Engineer: The target is a peptidase S8 pro-domain domain-containing protein from Bursaphelenchus: MADQVTLKLKEADDNKAKEVAELYGFEVKGESFMESHYFLHYSNPSLTVEQKQTQLEQLNSDPFVHWAKSTSPKSV

The starting nanobody, numbered sequentially along the chain, is: QVQLQESGGGLVQAGGSLRLSCAASEHRVSKLNTGWFRQAPGKEREFVAAILRTGSSTYYADSVKGRFTISRDNAKRTQYLQMSSLKPEDTAVYYCAAVDPGYSIVNRDFITYWGQGTQVTVSS

Computed backbone of the complex, before any changes:
Amino acid sequence: MADQVTLKLKEADDNKAKEVAELYGFEVKGESFMESHYFLHYSNPSLTVEQKQTQLEQLNSDPFVHWAKSTSPKSV
Amino acid sequence: QVQLQESGGGLVQAGGSLRLSCAASEHRVSKLNTGWFRQAPGKEREFVAAILRTGSSTYYADSVKGRFTISRDNAKRTQYLQMSSLKPEDTAVYYCAAVDPGYSIVNRDFITYWGQGTQVTVSS
């Protein structure tokens, strides 16, 4: 599981992005790279693959989140 | 070792109010995301409310929105759950919870520190 996630909120809100990220165990990296789009990292790199998948699924269920996806370029 | 201790549970009539407190043994809890879960008999422990470590952002399960308010006093190392408009379905053991950094506070399986629980019983 890659350590980077791309987040799209339903509405642009930099503070909401930080709050939602933290609620589910992520950290926003940098500023919004496109309207309502943010790069997130898992705040705890020691999470198992299953734990990372669970946190991503819960983030996707948040009412402010349009979608969130793993964005790893790595194949291995 | 962080220890969490709940208080304030009890018996209350439907429509009533109750305030739960959760005291922490160590100051570092003021730097963690914390919250409350509850467990009714025969059910799994479920998320109720969370307050982020900054103290300004709160989240609630849909079943309690508008009725419950979470808050925190970092100087006293205590968080609170104010419960209003209580219903019989709110009857449960309520648990204070905290997570180490980077874990989701809304997932019971990721909680690092649990309190021992306090019973809330709402009668008709």
């Amino acid at each position: 599981m890659a350590d980077q996630v791309t987040l799209k909120l339903k509405e642009a809100d930099d503070n909401k992005a930080k709050e939602v990220a933290e609620l589910y165990g992520f950290e926003v990296k940098g500023e919004s790279f496109m309207e309502s789009h943010y790069f997130l990292h898992y705040s705890n790199p020691s999470l198992t693959v299953e734990q990372k998948q669970t946190q991503l699924e819960q983030l996707n269920s948040d009412p402010f989140v349009h979608w969130a996806k793993s964005t790893s370029p790595k194949s291995v | 070792q962080v220890q969490l201790q709940e208080s304030g549970g009890g018996l209350v009539q439907a429509g009533g109010s109750l305030r739960l407190s959760c005291a922490a043994s160590e100051h570092r809890v003021s730097k963690l995301n914390t919250g409350w879960f509850r467990q009714a008999p025969g059910k799994e422990r479920e998320f109720v409310a969370a307050i982020l470590r900054t103290g300004s952002s709160t989240y609630y399960a849909d079943s309690v929105k508008g009725r419950f308010t979470i808050s925190r006093d970092n100087a006293k190392r205590t968080q609170y759950l104010q419960m209003s408009s209580l219903k019989p379905e709110d009857t449960a053991v309520y648990y204070c919870a905290a997570v180490d950094p980077g874990y989701s506070i809304v997932n019971r399986d990721f909680i690092t520190y649990w309190g021992q629980g306090t019973q809330v019983t709402v009668s008709s």

Analyst: Every structure and every verdict on binding here is a prediction from a modeled interface, not a measurement.

Engineer: What does Arg53Gly + Ser56Gly do in the binder's CDR2?

Analyst: The variant is superior by the score and becomes the parent. Arg53 had a salt bridge to target Glu22, which glycine only grazes, and position 56 has no steady contact either way. However, binder Asn33 now hydrogen-bonds to Glu22's backbone, Leu52 packs against that residue, and binder Thr54 gains a backbone hydrogen bond to it. A more flexible loop may settle closer, though this pair alone cannot show which glycine matters.

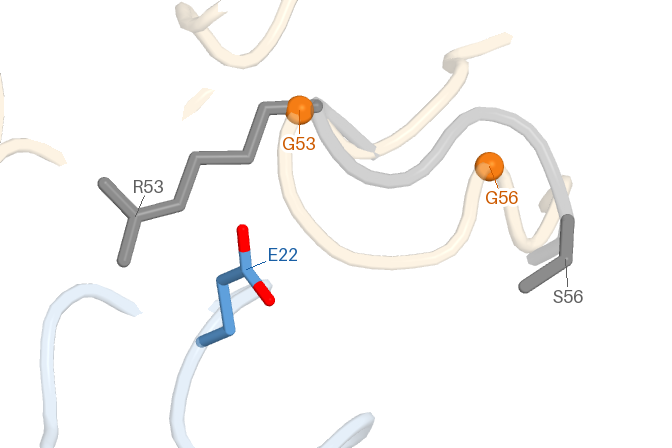
Arg53Gly + Ser56Gly near target Glu22, with old side chains gray, new ones orange and target residues blue. Throughout, dashed lines are the polar contacts of just the one model drawn; the discussion ignores those that don't recur across predictions.

Engineer: How about Ser57Asn + Val106Ile?

Analyst: That pair is computed to be strongly unfavorable, with no reliable binding pose. In the parent, Ser57 in CDR2 hydrogen-bonds to target Glu19, and Val106 in CDR3 rests on target Leu23 and Tyr24. Both replacements are larger, so either could crowd its site.

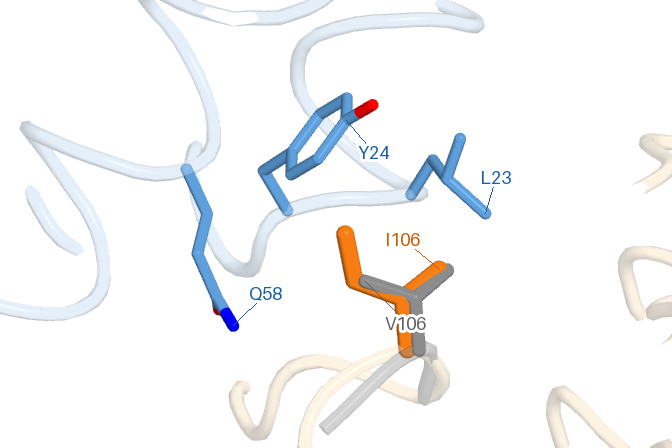
Val106Ile beside target Leu23, Tyr24 and Gln58.

Engineer: And Asn107Asp, in CDR3?

Analyst: It is computed to be favorable, so Asp107 joins the parent. Asparagine simply lay against target Gln58, whereas aspartate keeps that contact and adds a hydrogen bond. The two are similar in size, but a carboxylate is a stronger acceptor for glutamine's amide hydrogens, which probably explains the gain.

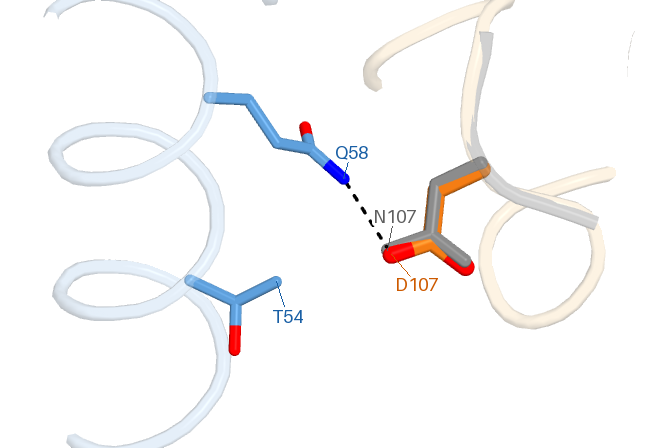
Asn107Asp beside target Thr54 and Gln58.

Engineer: What happens with Ser104Gly?

Analyst: By the score, it is far inferior. This CDR3 serine packs against target Tyr24 and Gln55, with a backbone hydrogen bond to Gln55 and another hydrogen bond to Gln58. Glycine only skims the surface, and binder Asp107 loses its bond to Gln58 too. The side chain seems to position this stretch of the loop.

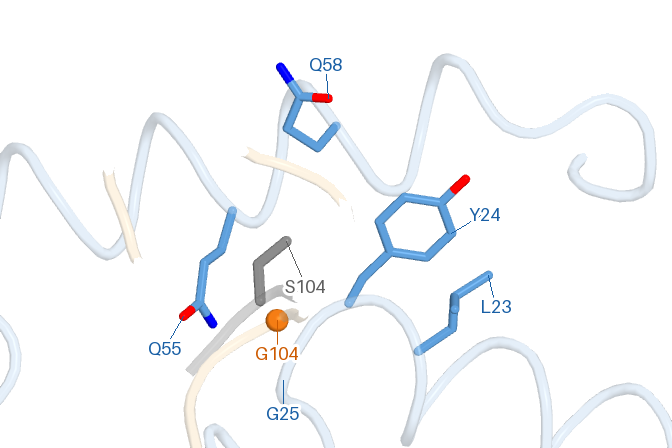
Ser104Gly with target Leu23, Tyr24, Gly25, Gln55 and Gln58.

Engineer: Where does Leu52Gly + Pro101Leu land?

Analyst: Far below the parent by the score, and without a dependable pose. Leu52 in CDR2 covers target Glu19, Glu22 and Leu23, while Pro101 in CDR3 just brushes target Asn44. Lost hydrophobic packing could be responsible, but so could the loss of proline's restraint on the loop.

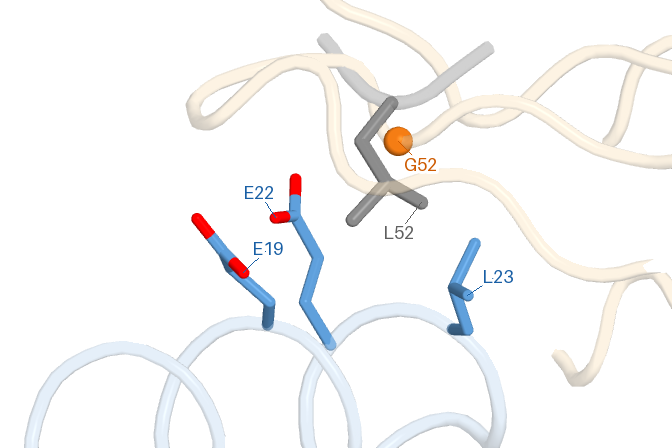
Leu52Gly with target Glu19, Glu22 and Leu23.

Engineer: What if Gly53Arg puts the arginine back?

Analyst: The score is essentially level, and the parent keeps Gly53. The salt bridge to target Glu22 returns, and binder Pro101 gains a backbone hydrogen bond to target Asn44. An exposed salt bridge may only just repay the cost of shedding water and fixing a long side chain. This also suggests that Ser56Gly drove the earlier gain, although Asp107 has arrived since.

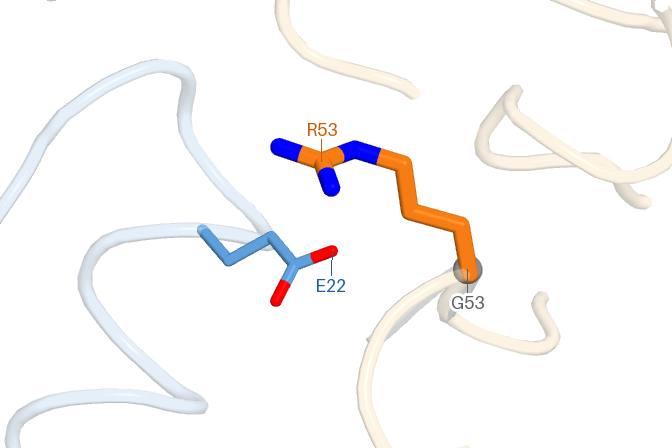
Gly53Arg beside target Glu22.

Engineer: How does Asn33Tyr fare in CDR1?

Analyst: It is computed to be highly unfavorable, and no convincing pose emerges. Asn33 sits against target Glu22 and hydrogen-bonds to its backbone. Reaching a backbone takes a close approach, which a compact amide allows and a bulky ring probably prevents.

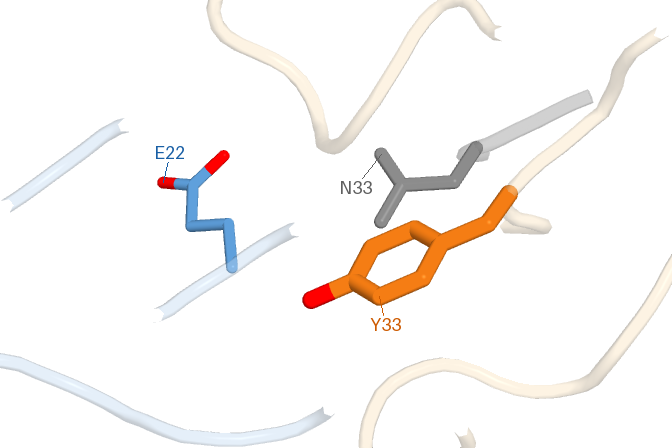
Asn33Tyr beside target Glu22.

Engineer: What about Pro101Arg + Phe110Arg, both in CDR3?

Analyst: This variant is inferior by the score. Arg101 only brushes target Glu27 and Asn44. Phe110 lay across target Gln51, Thr54 and Gln55, but Arg110 retains just Gln51. Binder Tyr103 also stops packing on Asn44, and Ser104 loses its backbone bond to Gln55. A flat ring may cover that helix better than a flexible charged chain, though either substitution could have disturbed the loop.

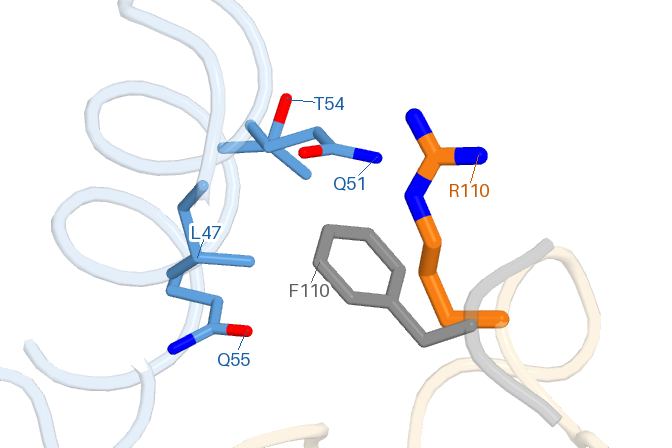
Phe110Arg with target Leu47, Gln51, Thr54 and Gln55.

Engineer: And Gly102Phe + Phe110Thr?

Analyst: The combination is computed to be very unfavorable, with the pose left uncertain. Binder Gly102 passes close to target Gly25, Ser43, Asn44, Leu47 and Gln55, so there may be no room for a ring. Threonine at 110 also offers the helix much less surface than phenylalanine. The two effects cannot be separated.

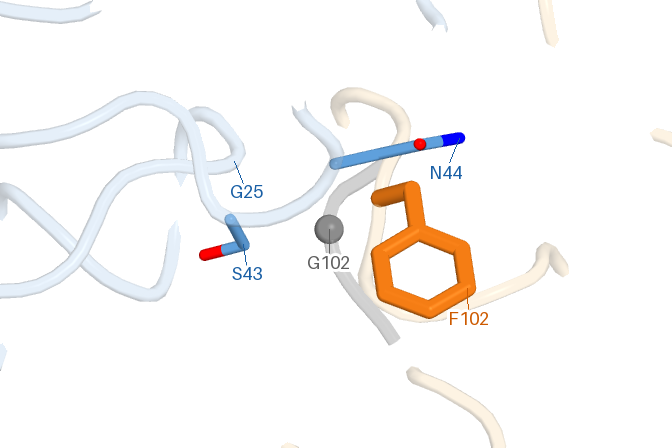
Gly102Phe with target Gly25, Ser43 and Asn44.

Engineer: What comes of Asn33Lys + Thr54Phe?

Analyst: The score marks it far inferior, and the model cannot place it confidently. Both original binder residues hydrogen-bond to target Glu22, with Thr54 using backbone and side chain. Phenylalanine has no hydroxyl to offer, and lysine, despite its complementary charge, may be too long to replace asparagine. Either could undo this polar cluster.

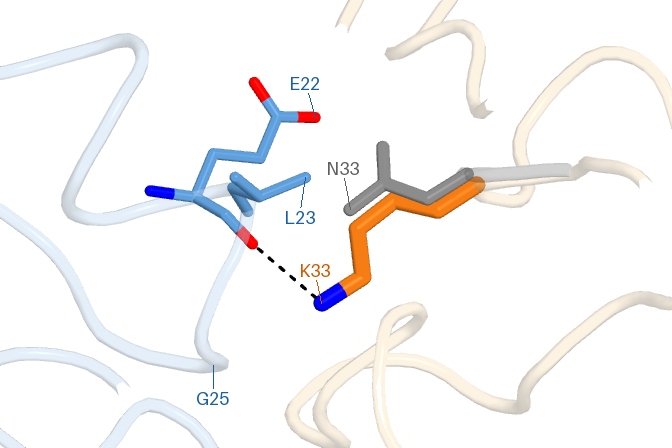
Asn33Lys with target Glu22, Leu23 and Gly25.

Engineer: How does Val106Phe compare?

Analyst: It is much inferior by the score, again lacking a trustworthy pose. Valine's contact with target Leu23 and Tyr24 is hydrophobic, and phenylalanine is too, so size or shape is the likely problem. The earlier variant containing Ile106 fits that reading, although it also changed binder Ser57.

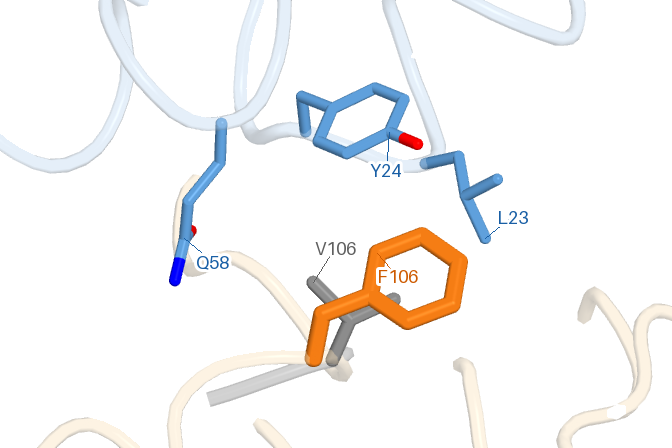
Val106Phe beside target Leu23, Tyr24 and Gln58.

Engineer: What does Leu52Tyr + Tyr59Glu do in CDR2?

Analyst: The pair is computed to be strongly unfavorable, and no clear pose forms. Both original residues pack on target Leu23. Tyrosine may be too bulky at 52, while glutamate at 59 trades a ring for a negative charge near the target's acidic Glu19. Either explanation is plausible.

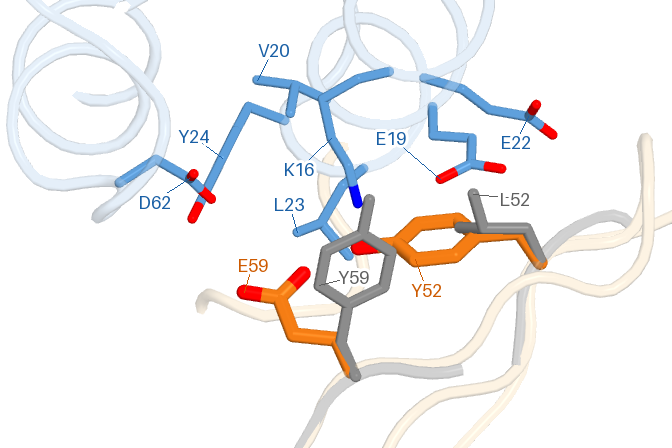
Leu52Tyr + Tyr59Glu laid onto the parent's pose, with target Lys16, Glu19, Val20, Glu22, Leu23, Tyr24 and Asp62.

Engineer: And Tyr103Ser + Ser104Leu?

Analyst: That variant is far inferior by the score, with no credible placement on the target. Binder Tyr103 hydrogen-bonds to target Asn44 and packs on Asn44 and Leu47, a reach serine probably cannot match. Leucine at 104 adds bulk and removes the hydroxyl that bonded to target Gln58. Either change could dislodge CDR3.

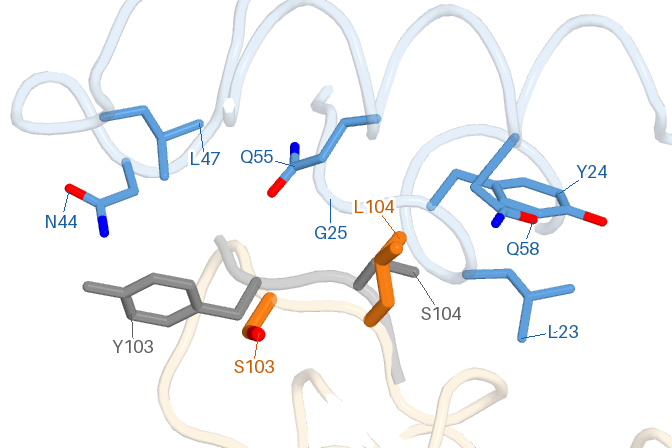
Tyr103Ser + Ser104Leu with target Leu23, Tyr24, Gly25, Asn44, Leu47, Gln55 and Gln58.

Engineer: How about Tyr59Phe + Ser104Thr?

Analyst: This pair is computed to be favorable and is carried forward. Phe59 keeps tyrosine's contact with target Leu23 and also packs on Glu19. Thr104 preserves serine's contacts with target Tyr24, Gln55 and Gln58, and adds a hydrogen bond to Leu23's backbone. Its methyl group may help orient the hydroxyl, but the pair alone does not apportion the credit.

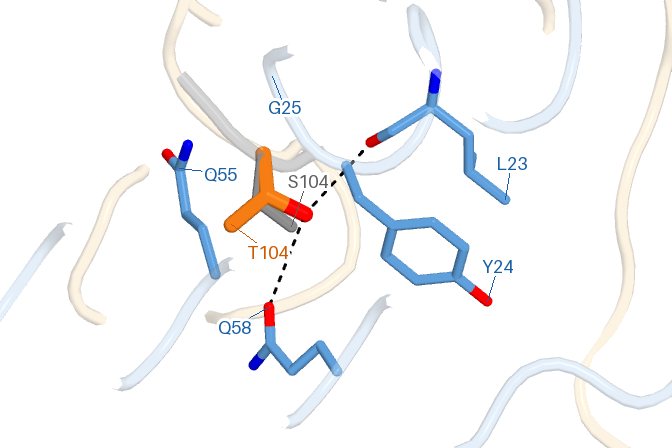
Ser104Thr with target Leu23, Tyr24, Gly25, Gln55 and Gln58.

Engineer: What is the effect of Ser57Tyr?

Analyst: It comes out inferior by the score. Tyrosine still packs against target Glu19 but loses serine's hydrogen bond, presumably because its hydroxyl sits too far from the backbone. Binder Asp107 gains packing on target Gln58, which evidently does not compensate.

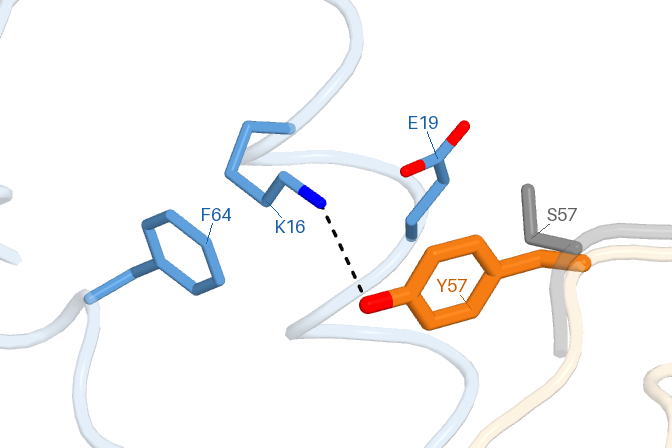
Ser57Tyr with target Lys16, Glu19 and Phe64.

Engineer: What about Ile105Met + Phe110Leu in CDR3?

Analyst: Together they are computed to be very unfavorable, and the pose becomes unreliable. Ile105 only lightly touches target Leu23, so its contacts explain little. Leucine at 110 is still hydrophobic but may not span target Gln51, Thr54 and Gln55 as the ring does. Position 110 has never changed alone, so that remains tentative.

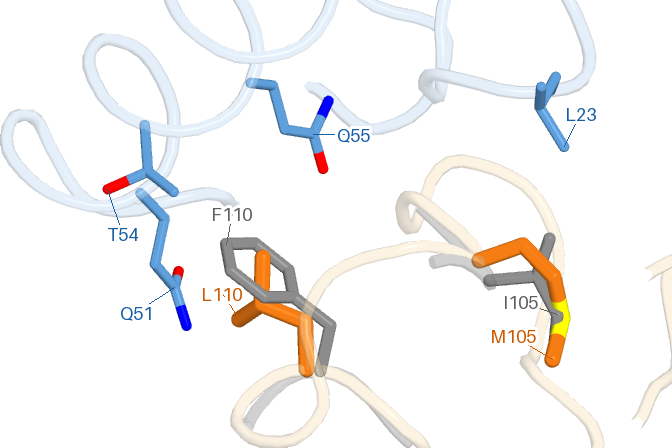
Ile105Met + Phe110Leu with target Leu23, Gln51, Thr54 and Gln55.

Engineer: And Ser57Thr + Tyr103Trp?

Analyst: By the score, this is far inferior. Thr57 keeps serine's hydrogen bond and packing with target Glu19. Trp103 stays on target Leu47 and picks up Gln51, but gives up both the packing and the hydrogen bond with Asn44. That makes the tryptophan the likelier cause, though it is not isolated.

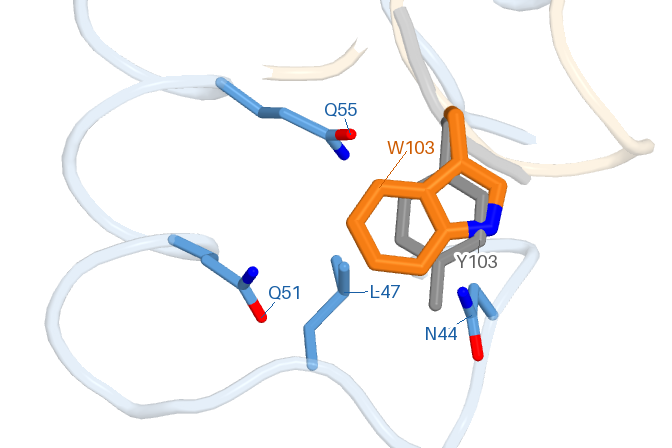
Tyr103Trp with target Asn44, Leu47, Gln51 and Gln55.

Engineer: What does Phe59Tyr do by itself?

Analyst: It is computed to be about neutral, and Phe59 stays. Tyrosine keeps the packing on target Leu23 while dropping that on Glu19, so either ring seems to serve. This points to Ser104Thr as the source of the gain when the two arrived together.

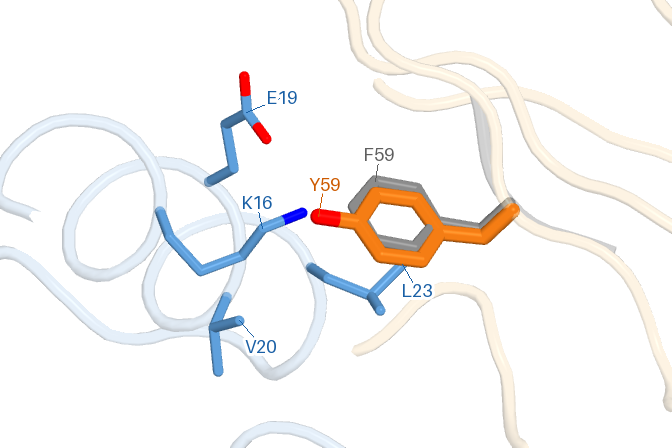
Phe59Tyr with target Lys16, Glu19, Val20 and Leu23.

Engineer: How does Ser57Arg + Ile105Tyr turn out?

Analyst: It is far inferior by the score and yields no secure pose. Arginine could in principle pair with target Glu19, but may be too long for the spot where serine bonds. Tyrosine at 105 puts a large ring where isoleucine just grazed target Leu23. Either could disrupt the fit.

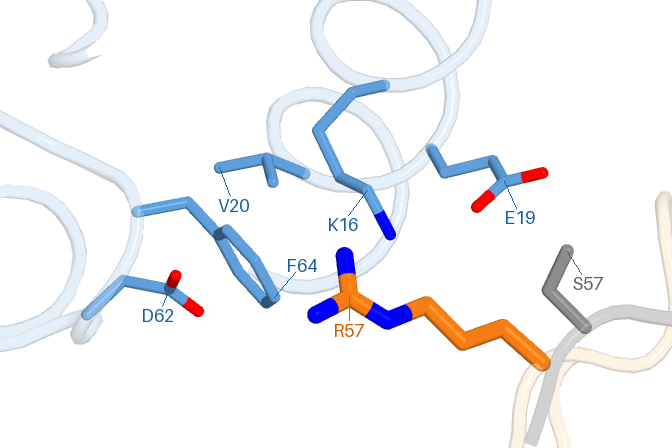
Ser57Arg with target Lys16, Glu19, Val20, Asp62 and Phe64.

Engineer: Which design is best overall?

Analyst: The one carrying Arg53Gly + Ser56Gly + Tyr59Phe + Ser104Thr + Asn107Asp. It is far superior to the start by the score, and its predicted interface is moderately confident. Its sequence is: QVQLQESGGGLVQAGGSLRLSCAASEHRVSKLNTGWFRQAPGKEREFVAAILGTGGSTFYADSVKGRFTISRDNAKRTQYLQMSSLKPEDTAVYYCAAVDPGYTIVDRDFITYWGQGTQVTVSS

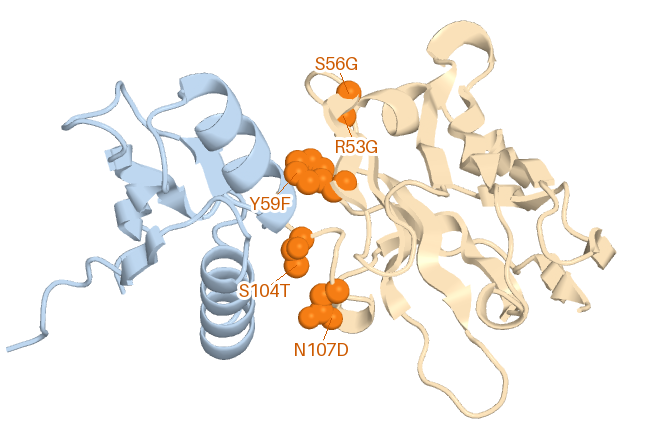
The whole final complex, with the target pale blue, the binder pale orange and side chains that differ from the start as orange spheres.

Engineer: What does this target want from a binder?

Analyst: The predictions favor close-fitting hydrophobic groups around target Leu23 and Tyr24: leucine at binder position 52, phenylalanine or tyrosine at 59, and valine at 106. The neighboring acidic residues are served by short polar side chains, with binder Asn33 and Thr54 on Glu22 and Ser57 on Glu19. A salt bridge from position 53 brings no computed advantage, while glycine at 56 appears helpful.

In CDR3, the predictions favor threonine at 104, linking the target's Leu23 backbone with Gln55 and Gln58, and aspartate at 107 to accept a hydrogen bond from Gln58. Binder Tyr103 covers target Asn44 and Leu47, and Phe110 lies along target Gln51, Thr54 and Gln55.

They argue against large rings at binder positions 33, 57 and 106, and against removing the side chain at 104. Less certainly, since the evidence comes from paired substitutions, they also argue against enlarging Gly102 or Ile105 and against replacing Leu52, Pro101, Tyr103 or Phe110.